The target is a blue light sensor protein from a Rhodobacterales bacterium. Its binding site consists mostly of loops, bordered by short stretches of strand and helix.

Target sequence: MLETKIKYLIYVSTPFGFNKKNINSILEISNLNNKKNSITGCLIYRSDLYLQYLEGPSKELENTYNKILNDKRHSNIKKLSENNSKRRLFASWAMRGDPLITSMWNNKDVMEGTVKKLNPAEAFKIFETVSREIDQFN

Starting minibinder, 65 residues: SQRLRNIFMDFEMQFEDLLKRFLEALERVAAEGKDAEERTRRIRAKFPKRAAKQYKAFIENLRNL

A model of the two together, with the target as the first chain:
């Protein structure tokens, strides 16, 4: 018997109107909607960057991404990767928020499009690493 | 300027998250009890290293303003 197939996608975008209130609203609404749609994931956020991993059933993931494409709270949206998956990276989180803790990219790197140039494997590796470092104090 | 405010806001959110995770880890170890003294010591040793890394990134962004 075949199990329900899981897909994931990764996108990068430029925040518009970034502040603590808007981030908290995004995370809260995403958690509510994602639970209803069996979607899990992680949103990495900074004032100059959104980088998001979403995983779940194909149709619900597609519908969710279409809503994201029309969201006015960001612009310059680019899908970096999309693929089938055997398992979830973020199974316990309808949407995990992560305020980019590392100095992986400075502001100039982001403005110059360094994150948009990530290939699919590089983008996936970032979230694979984040998923393993969720409890950085173990 | 807005660039300056964004740099401070990013650092504030990053440090608040680090502190939250640190405190949650200490609370989890205390609740579980197993090897609590050693586990707490390891967690406390990691916090300064993580905080220093965040501070260095913050200072670098300020220098590039």

The binder's first helix runs from the target's Phe18, Lys20 and Ser47 past Pro99, and both helices meet the target's Phe137. All structures and binding changes here come from computer prediction, not measurement.

Q: What is the predicted binding consequence of the binder edits D10Q, M13W, E16A and Q54M?

A: Greatly reduced binding, with no reliable placement on the target. Binder Asp10 had hydrogen-bonded to target Ser47, while binder Met13 and Glu16 met target Lys20 through packing and a salt bridge, respectively. Disturbing these neighbours together plausibly unseats the first helix.

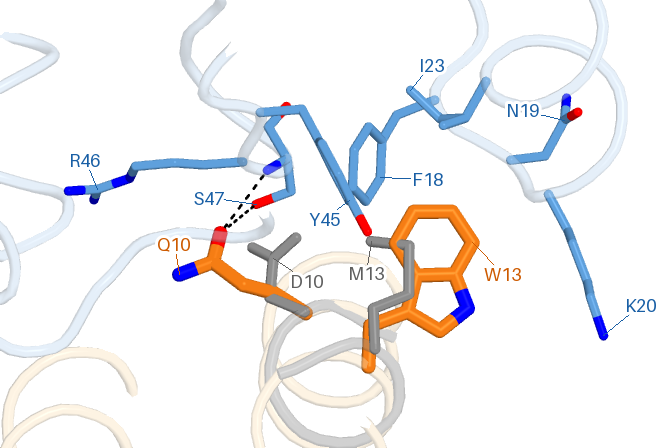
M13W and D10Q beside target Phe18, Lys20, Tyr45 and Ser47, with old side chains gray, new ones orange and target residues blue. Dashes in these pictures mark polar contacts in a single prediction; the text follows the consensus of the predictions, so the two can differ.

Q: Is the modelled effect of D17F, R28E, R50Y and Q54I on affinity positive, negative, or null?

A: Positive, and this mutant becomes the best design so far. D17F removes a negative charge near target Asp98 and lays a ring against target Pro99 and Ile101. Binder Ile54 also meets that isoleucine, and binder Tyr50 rests on target Gln136. The added nonpolar packing may outweigh the loss of salt bridges to target Asp98 and Asp135.

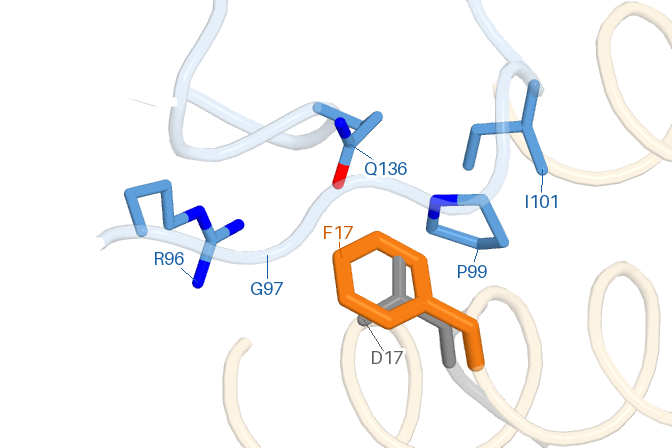
D17F beside target Arg96, Pro99 and Ile101.

Q: Are F8P, F17S, E37P and Y50L expected to make the binder stick better?

A: No, predicted binding is much worse, and the bound arrangement becomes uncertain. The rings that met target Pro99, Ile101 and Gln136 are gone. Each helix also receives a proline, which interrupts backbone hydrogen bonding and may damage the fold.

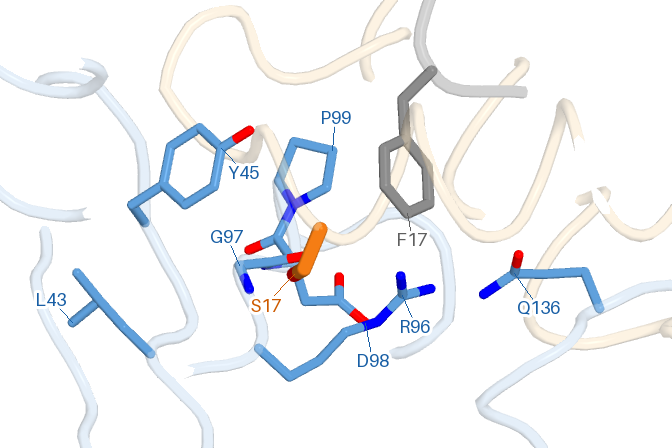
F17S, overlaid on the earlier pose, near target Asp98, Pro99 and Gln136.

Q: How would you summarise the computed consequence of F22I, I43W, K46F and E60I?

A: Sharply reduced binding. Binder positions 22, 43 and 46 all let go of target Phe137, as do the binder's unchanged Leu18 and Ala25. The pocket around that ring apparently needs a particular shape as well as hydrophobicity. Binder Ile60 gains contact with target Ser103, without rescuing the mutant.

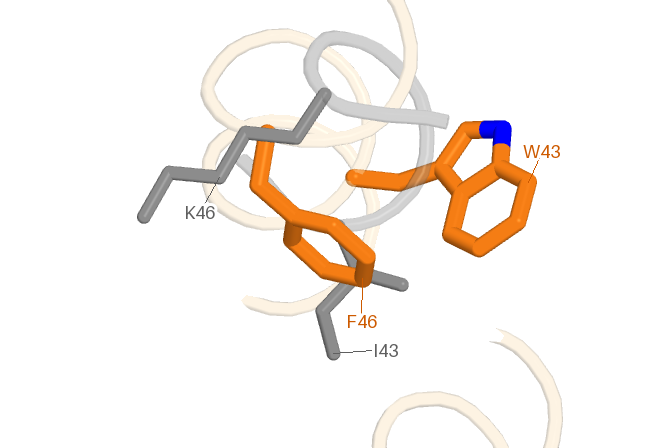
K46F and I43W, with the old binder overlaid on the new pose.

Q: Do L19F, A36S, A57N and N64W have a positive, negative, or null effect on predicted affinity?

A: Positive, and all four are carried forward. Binder Asn64 only grazed the target, whereas tryptophan spreads its broad ring across target Asn107, Lys108 and Met111. Binder Asn57 newly reaches target Met104 and Asn106. These additions are the likeliest contributors, since the other two edits make no lasting contact.

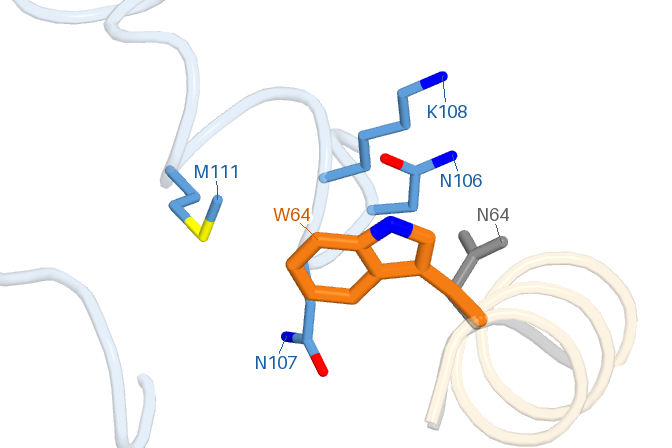
N64W beside target Asn107, Lys108 and Met111.

Q: In your view, should E16K, F17W, E28P and I54T help the binder stick?

A: No, modelled binding is far worse, with no dependable pose. Tryptophan may be too large where binder Phe17 met target Pro99, E16K puts a positive charge near target Lys20, and proline may distort the first helix. These possibilities cannot be separated.

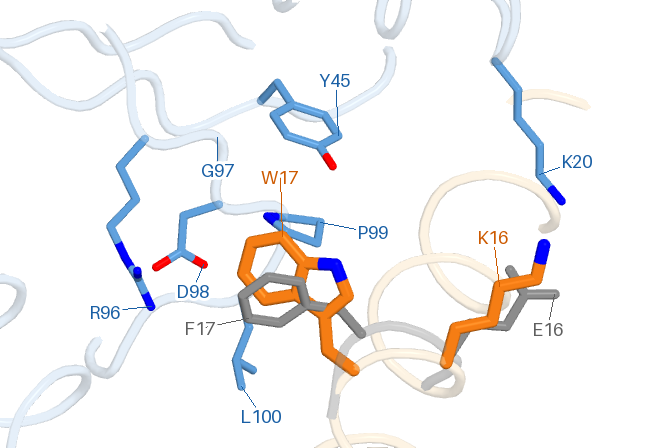
F17W and E16K, overlaid on the earlier pose, near target Lys20, Asp98 and Pro99.

Q: What do M13V, A25L, K46N and W64Y mean for predicted binding?

A: Reduced binding. The shorter valine loses binder Met13's contacts with target Phe18 and Tyr45. Binder Tyr64 keeps target Lys108 but not Asn107 or Met111. Both positions seem to benefit from reach, although the other edits, beside target Phe137, may contribute.

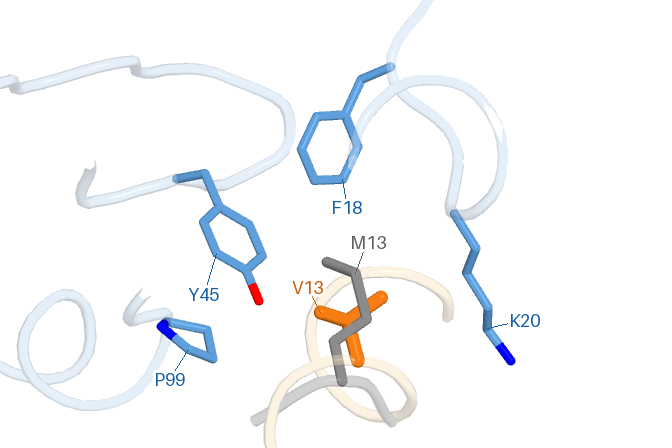
M13V among target Phe18, Lys20, Tyr45 and Pro99.

Q: Is the computed effect of K34E and Y55L on affinity positive, negative, or null?

A: Positive, so both join the best design so far. Neither position steadily touches the target before or after, so their own contacts offer no explanation. The effect may be indirect: binder Gln14 gains a hydrogen bond to the backbone of target Leu100, and binder Asn57 gains one to target Arg46.

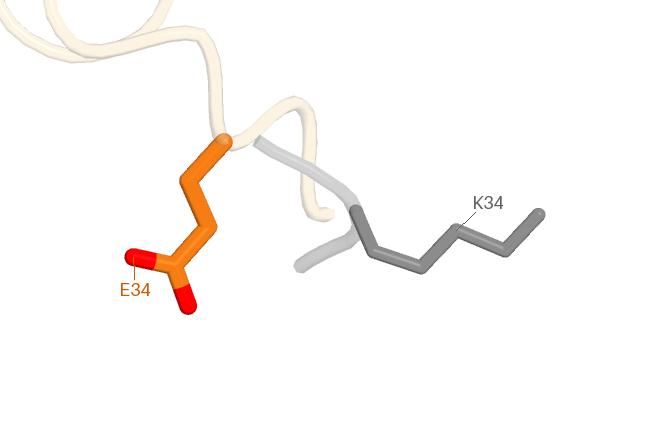
K34E, with the old binder overlaid on the new pose.

Q: Would you expect F17D, K49E, N57A and W64N to tighten the binder's hold?

A: No, predicted binding is much worse, and the pose shifts. Binder Asp17 still meets target Pro99 and Ile101, but brings charge to a nonpolar patch. N57A removes hydrogen bonds to target Arg46 and the Trp105 backbone, while W64N gives up packing against target Lys108 and Met111.

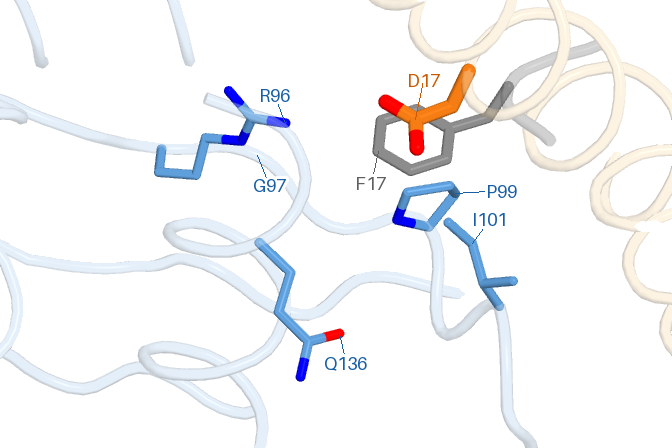
F17D beside target Arg96, Pro99 and Ile101.

Q: What is the modelled binding consequence of M9S, I43L, N61H and W64D?

A: Greatly reduced binding. Binder Met9 had covered target Phe18, Asn19 and Lys20, whereas serine merely brushes the first. Binder Leu43 hardly reaches target Phe137, binder His61 loses the hydrogen bond to target Asn107's backbone, and binder Asp64 makes no steady contact. The damage is probably shared.

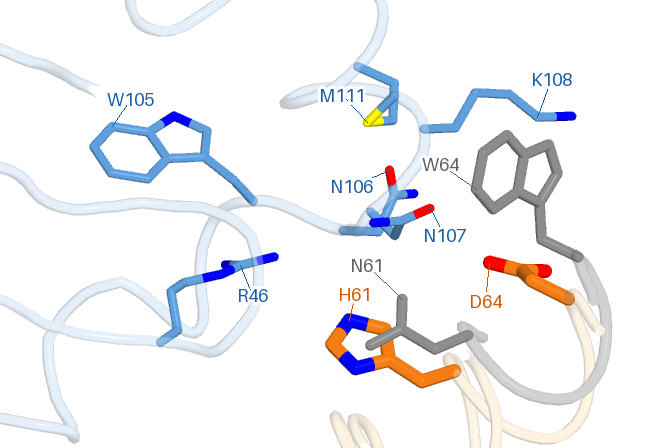
N61H and W64D near target Asn107, Lys108 and Met111.

Q: Are D10G, Q14D, F22Q and N57G positive, negative, or null for predicted affinity?

A: Strongly negative, leaving no trustworthy pose. The replaced side chains had hydrogen-bonded to the target backbone at Ser47, Pro99, Leu100 and Trp105, or lain against target Phe137. The flexible glycines may also loosen both helices.

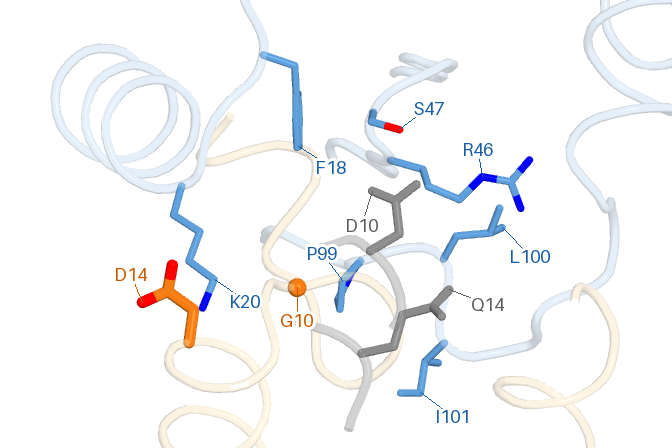
D10G and Q14D, overlaid on the earlier pose, near target Ser47, Pro99 and Leu100.

Q: Does a mutant with F17S, E28R, Y50L and N57A stick better in the model?

A: No, computed binding is far worse. Binder Ser17 keeps target Pro99 but loses Ile101. Binder Tyr50 had met target Ile101 and Gln136 and hydrogen-bonded to Glu133, none of which leucine does. Binder Ala57 likewise cannot supply asparagine's side-chain hydrogen bonds.

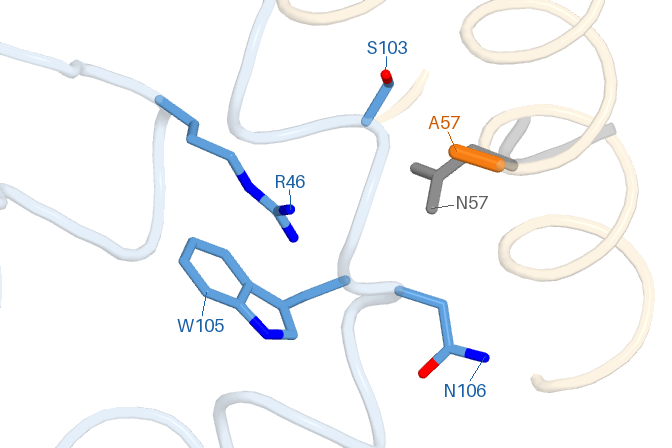
N57A among target Arg46, Ser103, Trp105 and Asn106.

Q: How would you sum up the predicted consequence of I54M and E60I?

A: Reduced binding. Methionine loses binder Ile54's contact with target Ile101, suggesting that the branched shape fits better. Binder Ile60 touches target Asn106 but cannot hydrogen-bond to it as glutamate did. Either loss could matter.

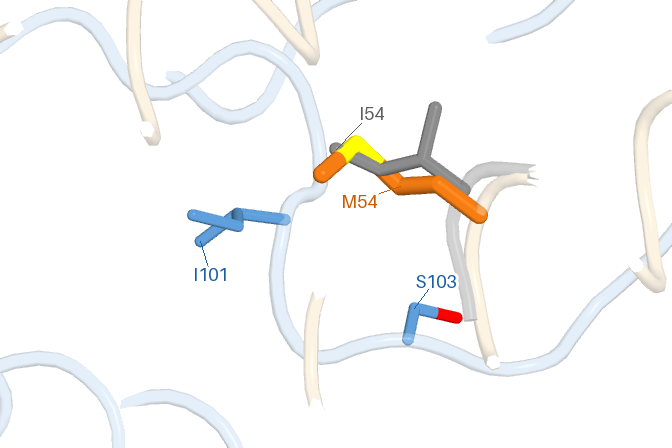
I54M near target Ile101 and Ser103.

Q: Is the expected effect of N6R, K46D, Y50R and E60R on affinity positive, negative, or null?

A: Strongly negative, even though binder Arg50 and Arg60 form salt bridges with target Glu133 and Asp109. The tyrosine's packing against target Ile101 and Gln136 disappears, and binder Asp46 only skims target Phe137. Charge pairs seem a poor substitute for close fit here.

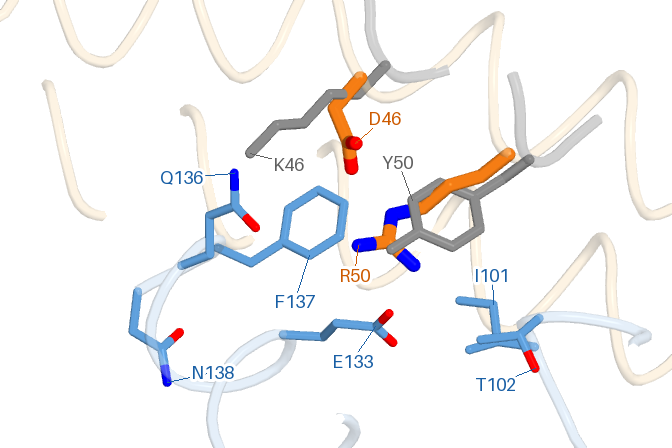
Y50R and K46D near target Ile101, Glu133 and Phe137.

Q: Would you predict that R21Y, Y50W, N57S and W64Q make the binder stick better?

A: No, modelled binding is much worse. Both new rings meet target Ile134 and Phe137, but binder Phe22 loses the latter, perhaps through crowding. Binder Ser57 and Gln64 also retain little of their predecessors' contact with the target, so local gains can accompany an overall loss.

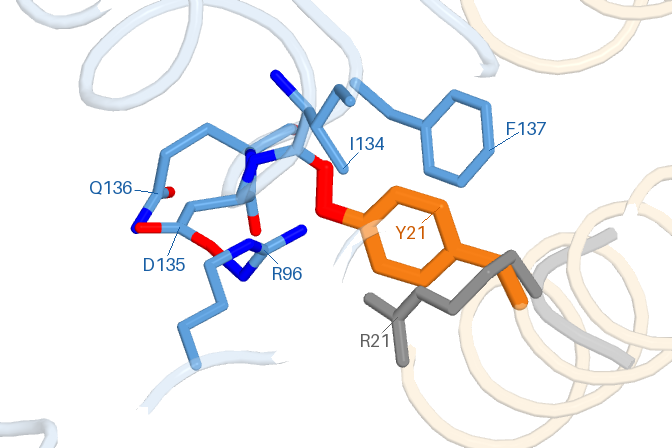
R21Y beside target Ile134, Asp135 and Phe137.

Q: What happens to computed binding with L18I and F22R?

A: It is reduced. Binder position 18 switches from target Phe137 to Ile101. Binder Arg22 still touches target Phe137, but introduces charge into a largely nonpolar pocket. Together they probably enclose that ring less well.

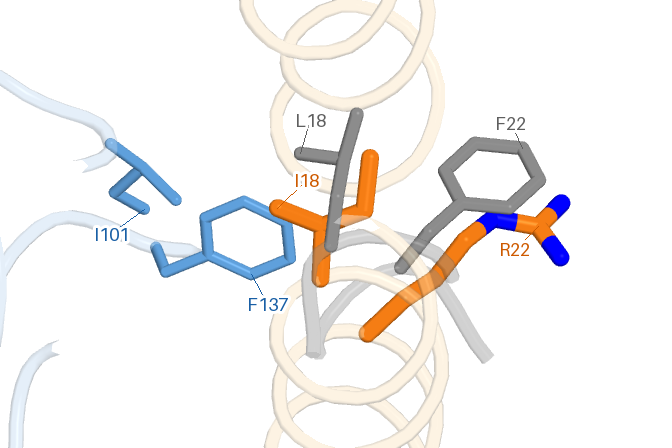
L18I and F22R beside target Ile101 and Phe137.

Q: Is the predicted effect of F17I and A25L on affinity positive, negative, or null?

A: Strongly negative. Binder Ile17 keeps target Pro99 but misses Ile101, and binder Gln14 loses its hydrogen bonds to the target backbone. Binder Leu25 touches target Phe137 as alanine did, while binder Phe22 no longer does, suggesting that the extra bulk intrudes.

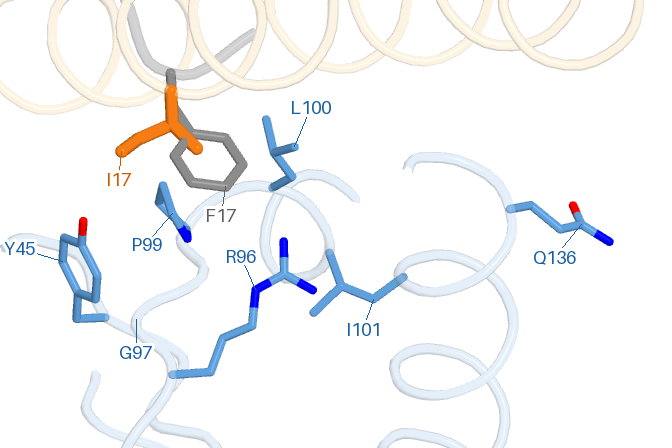
F17I near target Pro99, Leu100 and Ile101.

The best design overall carries D17F, L19F, R28E, K34E, A36S, R50Y, Q54I, Y55L, A57N and N64W. Its interface is confidently modelled, and its predicted binding is far better than that of the starting design.

Final sequence: SQRLRNIFMDFEMQFEFLFKRFLEALEEVAAEGEDSEERTRRIRAKFPKYAAKILKNFIENLRWL

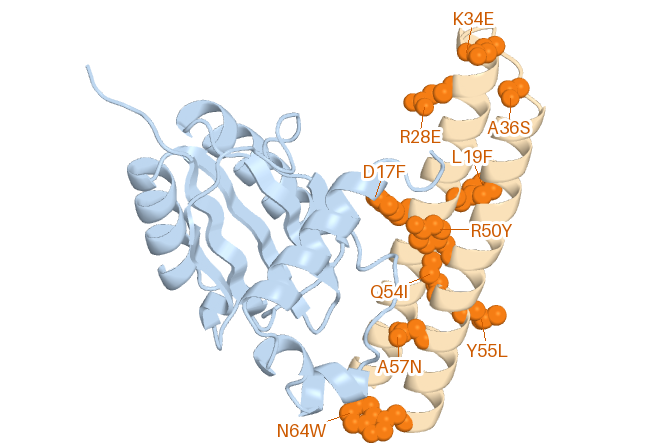
The final complex, with the target pale blue, the binder pale orange and side chains that differ from the start as orange spheres.

The predictions favor a fitted pocket for target Phe137, lined by binder Leu18, Arg21, Phe22, Ile43, Lys46, Phe47 and a small Ala25. They also favor covering the target's Pro99 and Ile101 patch with the binder's aromatic Phe17 and Tyr50 and branched Ile54. At the edges, the binder's long Met9 and Met13 suit the surface around target Phe18, and its broad Trp64 suits target Asn107, Lys108 and Met111.

Polar side chains are preferred at binder Asp10, Gln14, Asn57 and Asn61, which hydrogen-bond to the target backbone, and at binder Glu60, which bonds to target Asn106. Because every mutant combines edits, these individual preferences remain inferences. The predictions argue against putting proline or glycine in the helices, crowding the pocket, placing charge at binder positions 17 or 22, and trading a well-seated ring for a smaller side chain or a salt bridge.